Biochemist: The target is a DUF2087 domain-containing protein from Micrococcales: MDRARSSDPTGVGDPAPATPPASVARFFRHGTLPVMPRRLADRDRVLAYVASRTLPVDDPVGERALTLRLAELTRDPVGLRRALVDAGLVTRTRDGAEYWRTRVTEFDAL

The starting nanobody, numbered sequentially, is: DVQLVESGGGLVQPGGSLRLSCAASESIARIKILAWYRQGPGEQRELVAVIMKSGSTYYADSVKGRFTISRDNAKNMVYLLMSNLRPEDTAVYYCNRHLRAPWGQGTQVTVSS

Predicted structure:
Amino acid sequence: MDRARSSDPTGVGDPAPATPPASVARFFRHGTLPVMPRRLADRDRVLAYVASRTLPVDDPVGERALTLRLAELTRDPVGLRRALVDAGLVTRTRDGAEYWRTRVTEFDAL
Amino acid sequence: DVQLVESGGGLVQPGGSLRLSCAASESIARIKILAWYRQGPGEQRELVAVIMKSGSTYYADSVKGRFTISRDNAKNMVYLLMSNLRPEDTAVYYCNRHLRAPWGQGTQVTVSS
């Protein structure tokens, strides 16, 4: 059966799991990110997880919807959204209506 | 899986225009993100323009104001209208479902006098 087809991208568009993986888990408490990591490498990895958790590669999302998803992870969803854009993980369309992924992360893999 | 075939490339003088076409083997109506990329000699493939199912667009800074992406869902076509072309625009151009393999053969655009 074709469920084992490795070239099928069905898993690439799925959001990363809600339970943070071991590589970033220590930065989350009760499913939320209380503070941004101080070390740049840790910050980059956390932002990569957040991007893959909230914005699938194939699915553009409106600003309001992305902000609501980020609000489940932080008390400062606008700041976290800006951090995702500044890190080059997400950008927005010319008219600002939609946010979309600009890079694949380690958390997008099957 | 949808196949995307690029065409419309060619040799053009600086300041000239071309329209690239991308024909899909299946309906593109449900495809949320369609994009044009390009790859110059010895360079990595770079994003040029994006068009969303909603009609929203994005352009790389290097092409803003000169290139226009569009899609025609009824004809299963994606277009890239390129104007005021420069030698730096010389590349193979690819149409793709954003960040997805496999890539097509592309269409060569050469801007030279």

Structural biologist: Every structure and binding outcome here is computed, and none is measured.

Biochemist: What does K32->M do in the binder's CDR1?

Structural biologist: It is predicted to diminish binding. K32 lies against target D59 and P60 and forms a salt bridge with D59. Methionine has no charge to offer the aspartate, which may explain the loss, though this candidate cannot be placed reliably on the target.

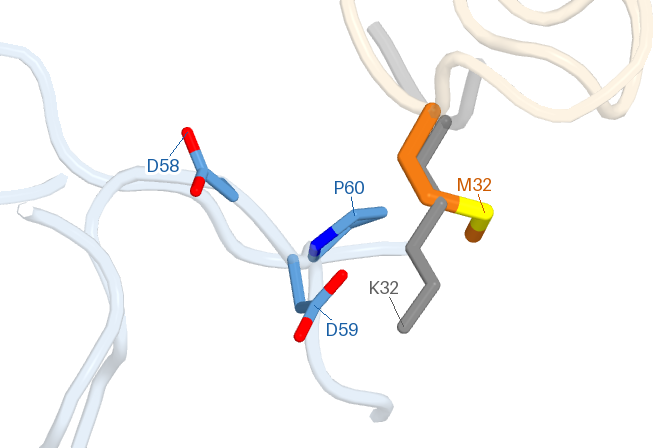
K32->M near target D58, D59 and P60, with the old side chain gray, the new one orange and target residues blue. Throughout, dashed lines are the polar contacts of just the one model drawn; the text follows the consensus of the predictions, so the two can differ.

Biochemist: How about M52->L + H98->V, in CDR2 and CDR3?

Structural biologist: Together they are predicted to be neutral. Leucine keeps methionine's contacts with target P60, E98 and W100, but not T93. Valine gives up histidine's contact with target W100 and its hydrogen bond to the backbone of target R101. A new salt bridge from binder R97 to target D58 may compensate.

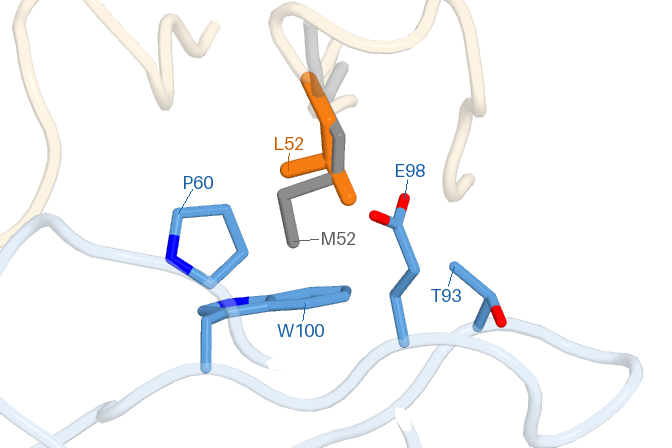
M52->L beside target P60, T93, E98 and W100.

Biochemist: And H98->N by itself?

Structural biologist: That candidate is predicted to bind much more tightly and becomes the incumbent. Asparagine leaves target W100 but hydrogen-bonds to the target backbone at V57 as well as R101. Its short amide, both donor and acceptor, seems well suited to linking these stretches of chain.

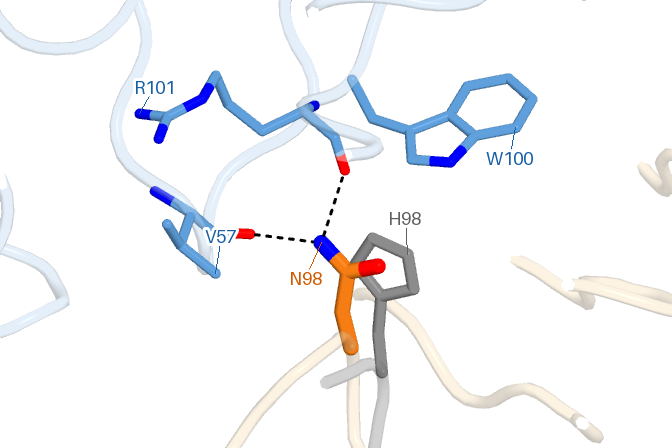
H98->N with target V57, W100 and R101.

Biochemist: What happens with R97->A, next door in CDR3?

Structural biologist: It is predicted to be strongly deleterious. R97 only grazes target D58, and alanine makes no lasting contact. However, binder N98 loses its hydrogen bonds to the target backbone, so I infer that arginine helps position the loop.

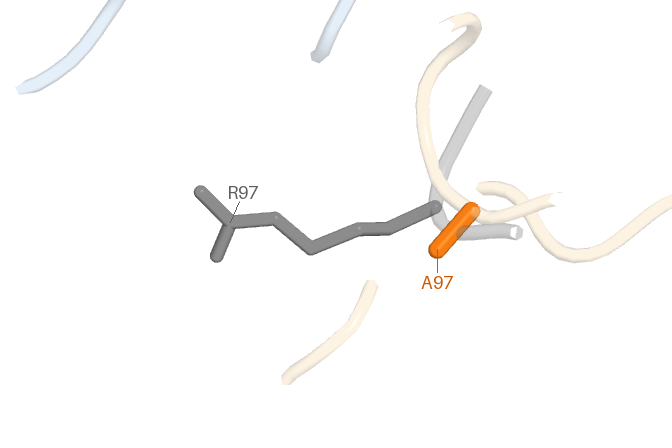
R97->A, with no target residue close enough to draw.

Biochemist: What about Y58->W in CDR2?

Structural biologist: Predicted binding stays about the same, so the incumbent stands. Either ring rests against target T91 and W100, and the larger one finds no new partner.

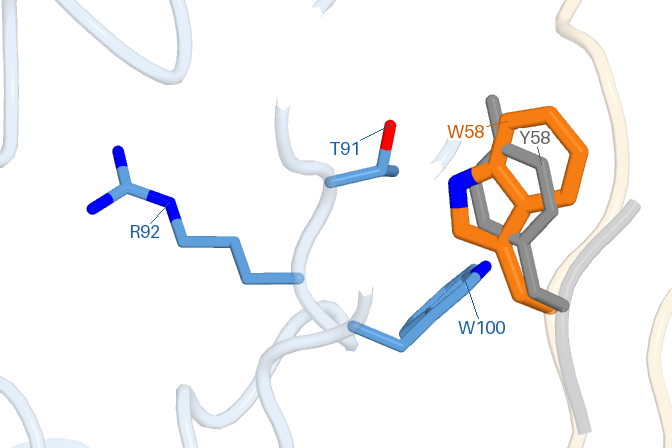
Y58->W beside target T91, R92 and W100.

Biochemist: How does T57->I + N98->M fare?

Structural biologist: This candidate is predicted to bind far more weakly. Binder position 57 just brushes target T93 either way. Methionine lies against target D58 and W100, but cannot replace asparagine's hydrogen bonds to the backbone. That is the likelier cause, though the changes are not tested separately.

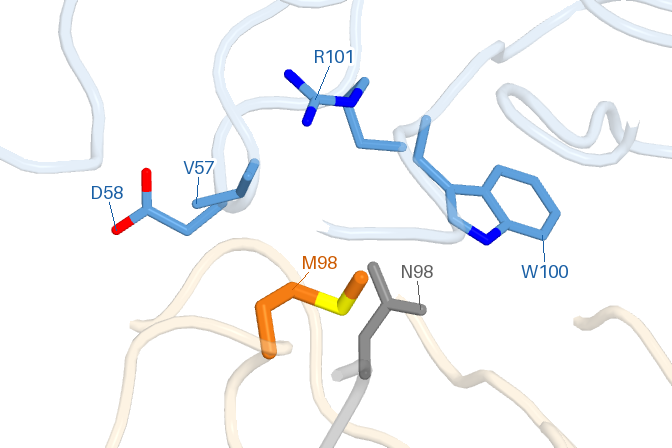
N98->M among target V57, D58, W100 and R101.

Biochemist: And Y58->W + A101->R, the latter in CDR3?

Structural biologist: The pair is predicted to boost binding, and both changes enter the incumbent. W58 again meets target T91 and W100, while binder position 101 has no persistent target contact before or after. Elsewhere, binder M52 and S56 gain contact with target T93, and binder L99 with target R101. Since Y58->W alone is predicted to be neutral, the arginine probably contributes indirectly, alone or together with the tryptophan.

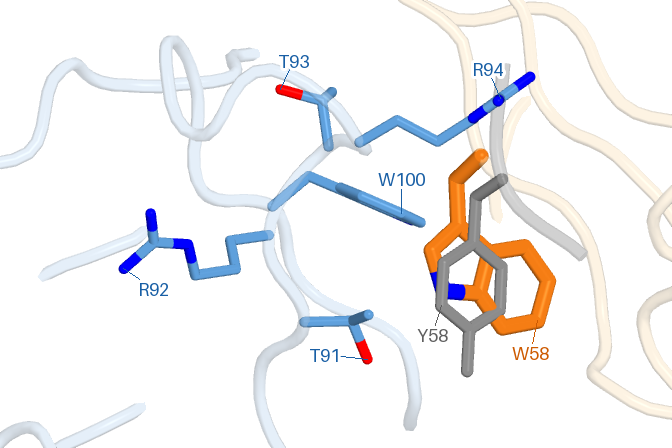
Y58->W with target T91, R92, T93, R94 and W100.

Biochemist: What does N98->Q do?

Structural biologist: It is predicted to diminish binding sharply. No dependable pose emerges, so the new contacts are unknown. Glutamine keeps the amide but adds a methylene, which may misplace it for bonding to the target backbone at V57 and R101.

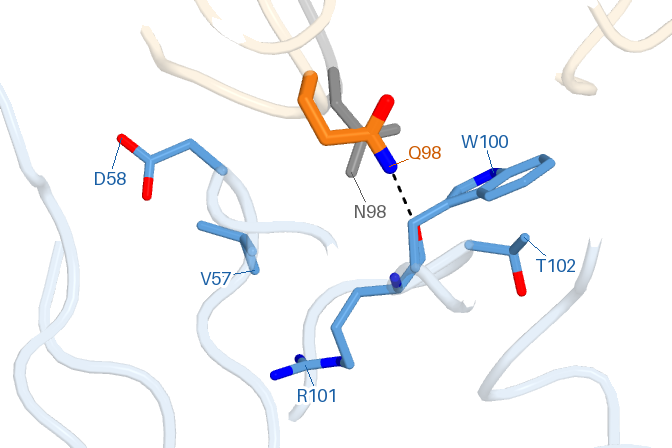
N98->Q near target V57, D58, W100, R101 and T102.

Biochemist: What about M52->P?

Structural biologist: Much weaker binding is predicted, and the binder's placement is uncertain. Methionine reaches across target P60, T93, E98 and W100. Proline is probably too short to cover that patch, and its constrained backbone may distort CDR2.

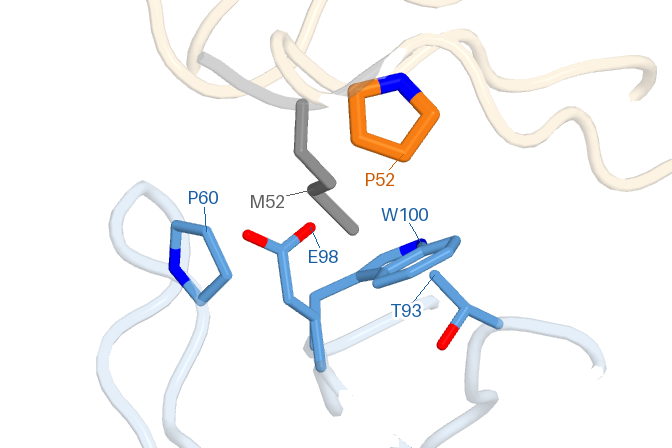
M52->P near target P60, T93, E98 and W100.

Biochemist: And P102->N in CDR3?

Structural biologist: That is predicted to be neutral, so proline stays. Neither side chain stays in touch with the target. A salt bridge appears between binder R97 and target D58, without an evident benefit.

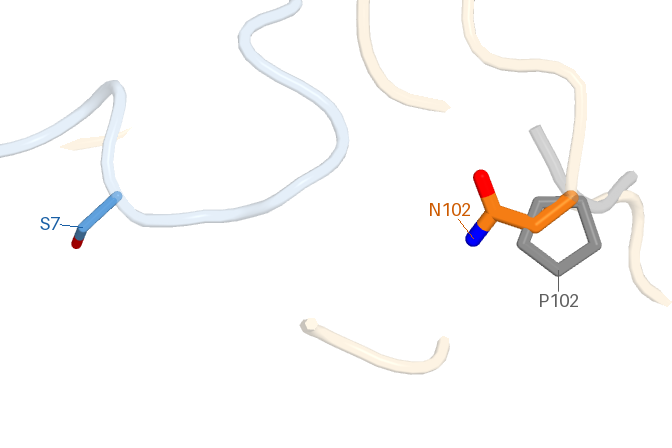
P102->N with target S7.

Biochemist: How does I33->M in CDR1 turn out?

Structural biologist: It is predicted to be deleterious. Isoleucine sits against target D58, P60 and W100; methionine loses D58, and the pose shifts. Binder K32 trades its salt bridge with target D59 for one with E98, while binder S54 loses its hydrogen bond to E98. Other polar contacts form, but the compact, branched isoleucine seems to seat the binder better.

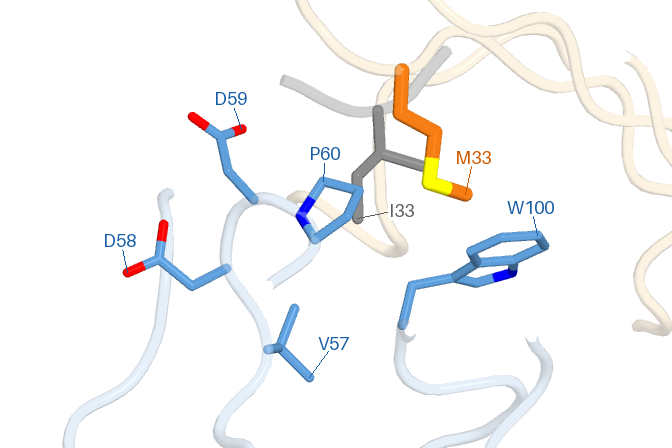
I33->M with target V57, D58, D59, P60 and W100.

Biochemist: What about M52->F?

Structural biologist: This one is predicted to bind more tightly and takes over as the incumbent. Phenylalanine keeps target P60, E98 and W100 while losing T93. Leucine reached those same residues in a pair predicted to be neutral, so contacts alone don't explain the gain. A flat aromatic ring may fit better against the target's proline and tryptophan.

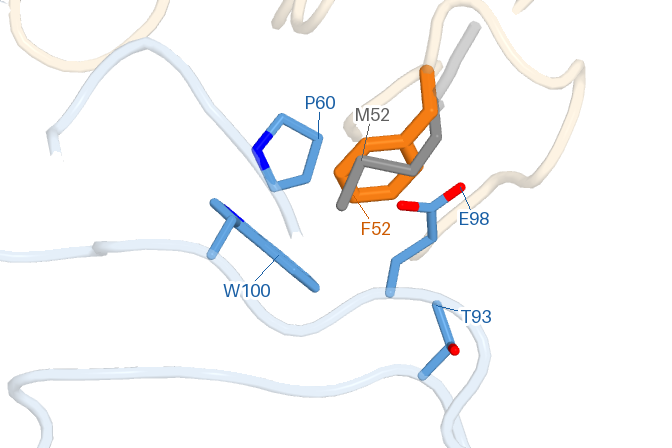
M52->F beside target P60, T93, E98 and W100.

Biochemist: And S54->L in CDR2?

Structural biologist: The candidate is predicted to bind more weakly. Serine hydrogen-bonds to target E98, whereas leucine has no hydroxyl and finds no stable contact. Binder L99 also loses touch with target V57. The acidic E98 seems to favor a polar partner here.

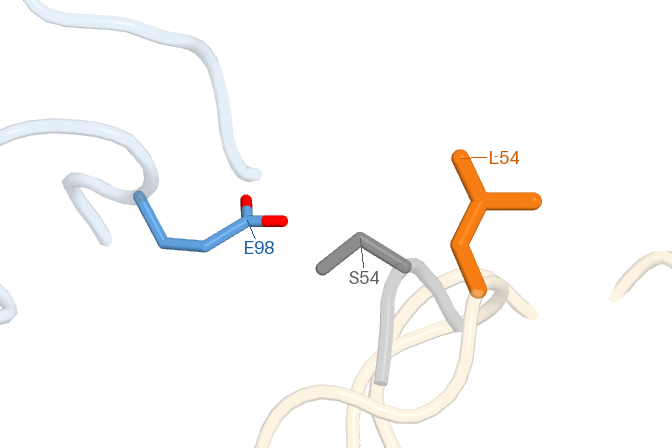
S54->L near target E98.

Biochemist: What does R30->T do in CDR1?

Structural biologist: Predicted binding is essentially unchanged. Neither arginine nor threonine holds a contact with the target, so the incumbent stays.

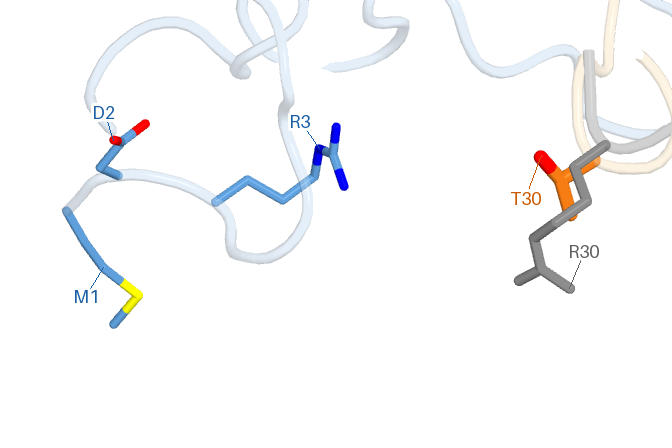
R30->T with target M1, D2 and R3.

Biochemist: And R30->N?

Structural biologist: It too is predicted to be neutral and is not kept. Asparagine also makes no sustained contact, suggesting that this position's charge matters little.

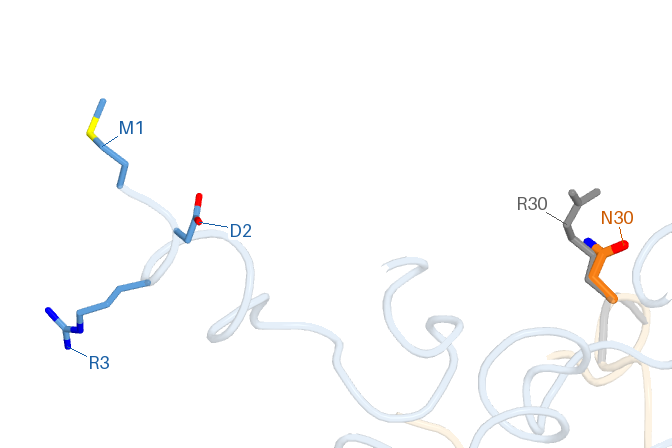
R30->N with target M1, D2 and R3.

Biochemist: How about L99->P in CDR3?

Structural biologist: That change is predicted to diminish binding. Leucine nestles against target V57 and the stretch from R101 to V104, while proline only skims T102, R103 and V104. Binder N98 loses its hydrogen bonds to the target backbone, and binder R100 its salt bridge with target D58. Binder N98 and R101 engage D58 instead, apparently without making up for the lost packing and bonds.

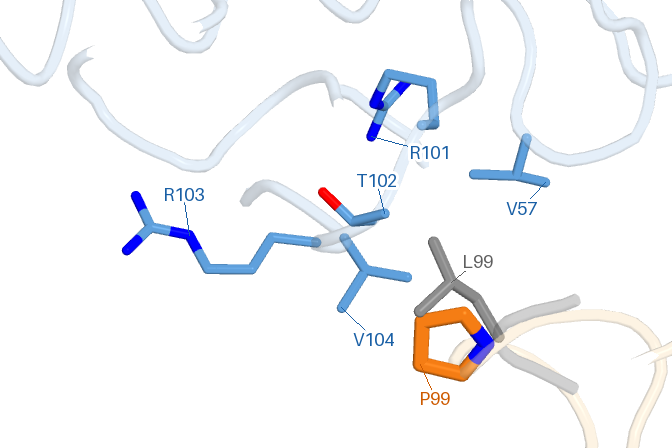
L99->P with target V57, R101, T102, R103 and V104.

Biochemist: What happens with I31->T + S56->Y, in CDR1 and CDR2?

Structural biologist: The pair is predicted to be highly deleterious, and it yields no trustworthy pose. I31 has no regular target contact, while S56 lies against target E98. Tyrosine might crowd that spot, or threonine might unsettle CDR1; the predictions cannot separate these.

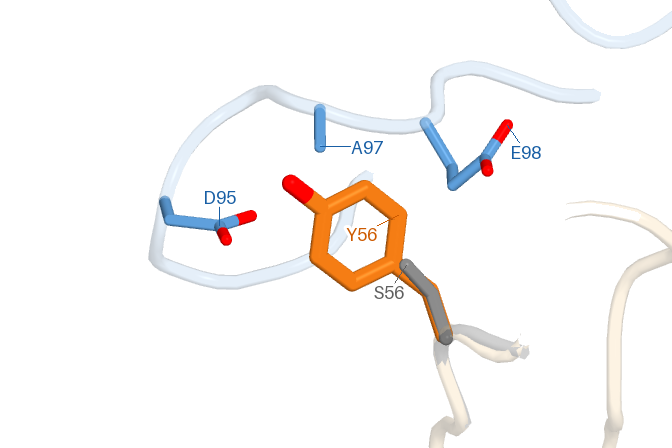
S56->Y laid onto the incumbent's pose, near target D95, A97 and E98.

Biochemist: Which design comes out best overall?

Structural biologist: The incumbent carrying M52->F + Y58->W + H98->N + A101->R. It is predicted to bind much more tightly than the start, with a confidently modelled interface: DVQLVESGGGLVQPGGSLRLSCAASESIARIKILAWYRQGPGEQRELVAVIFKSGSTWYADSVKGRFTISRDNAKNMVYLLMSNLRPEDTAVYYCNRNLRRPWGQGTQVTVSS

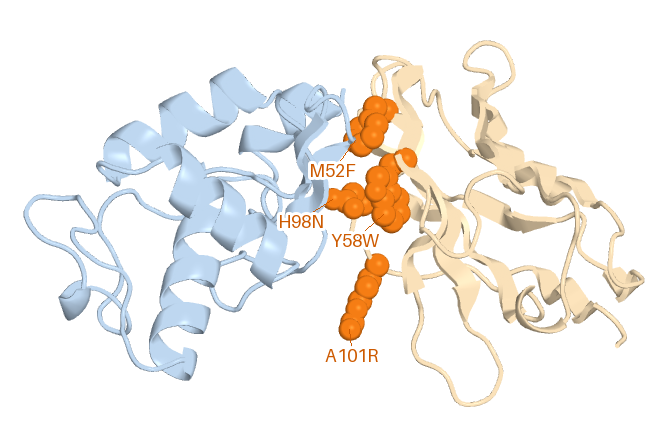
The final complex, with the target pale blue, the binder pale orange and side chains that differ from the start as orange spheres.

Biochemist: So what does this target want from a binder?

Structural biologist: The predictions favor nonpolar cover for target P60 and W100. Binder I33 and F52 meet both, while V50 and an aromatic at 58 add contact with W100. In CDR3, they favor asparagine at 98, bonding to the target backbone at V57 and R101, and leucine at 99, lying against target V57 and R101 through V104. Arginine is preferred at binder 97, apparently as support, and at binder 101 alongside W58.

The target's acidic residues pair with positive or polar side chains: binder K32 with D59, binder R100 with D8 and D58, and binder S54 with E98. Binder positions 30 and 102 tolerate the changes tried.

The predictions argue against proline at binder 52 or 99, glutamine at 98, alanine at 97 and methionine at 33. They also disfavor nonpolar replacements for K32 or S54, and the pairs T57->I + N98->M and I31->T + S56->Y.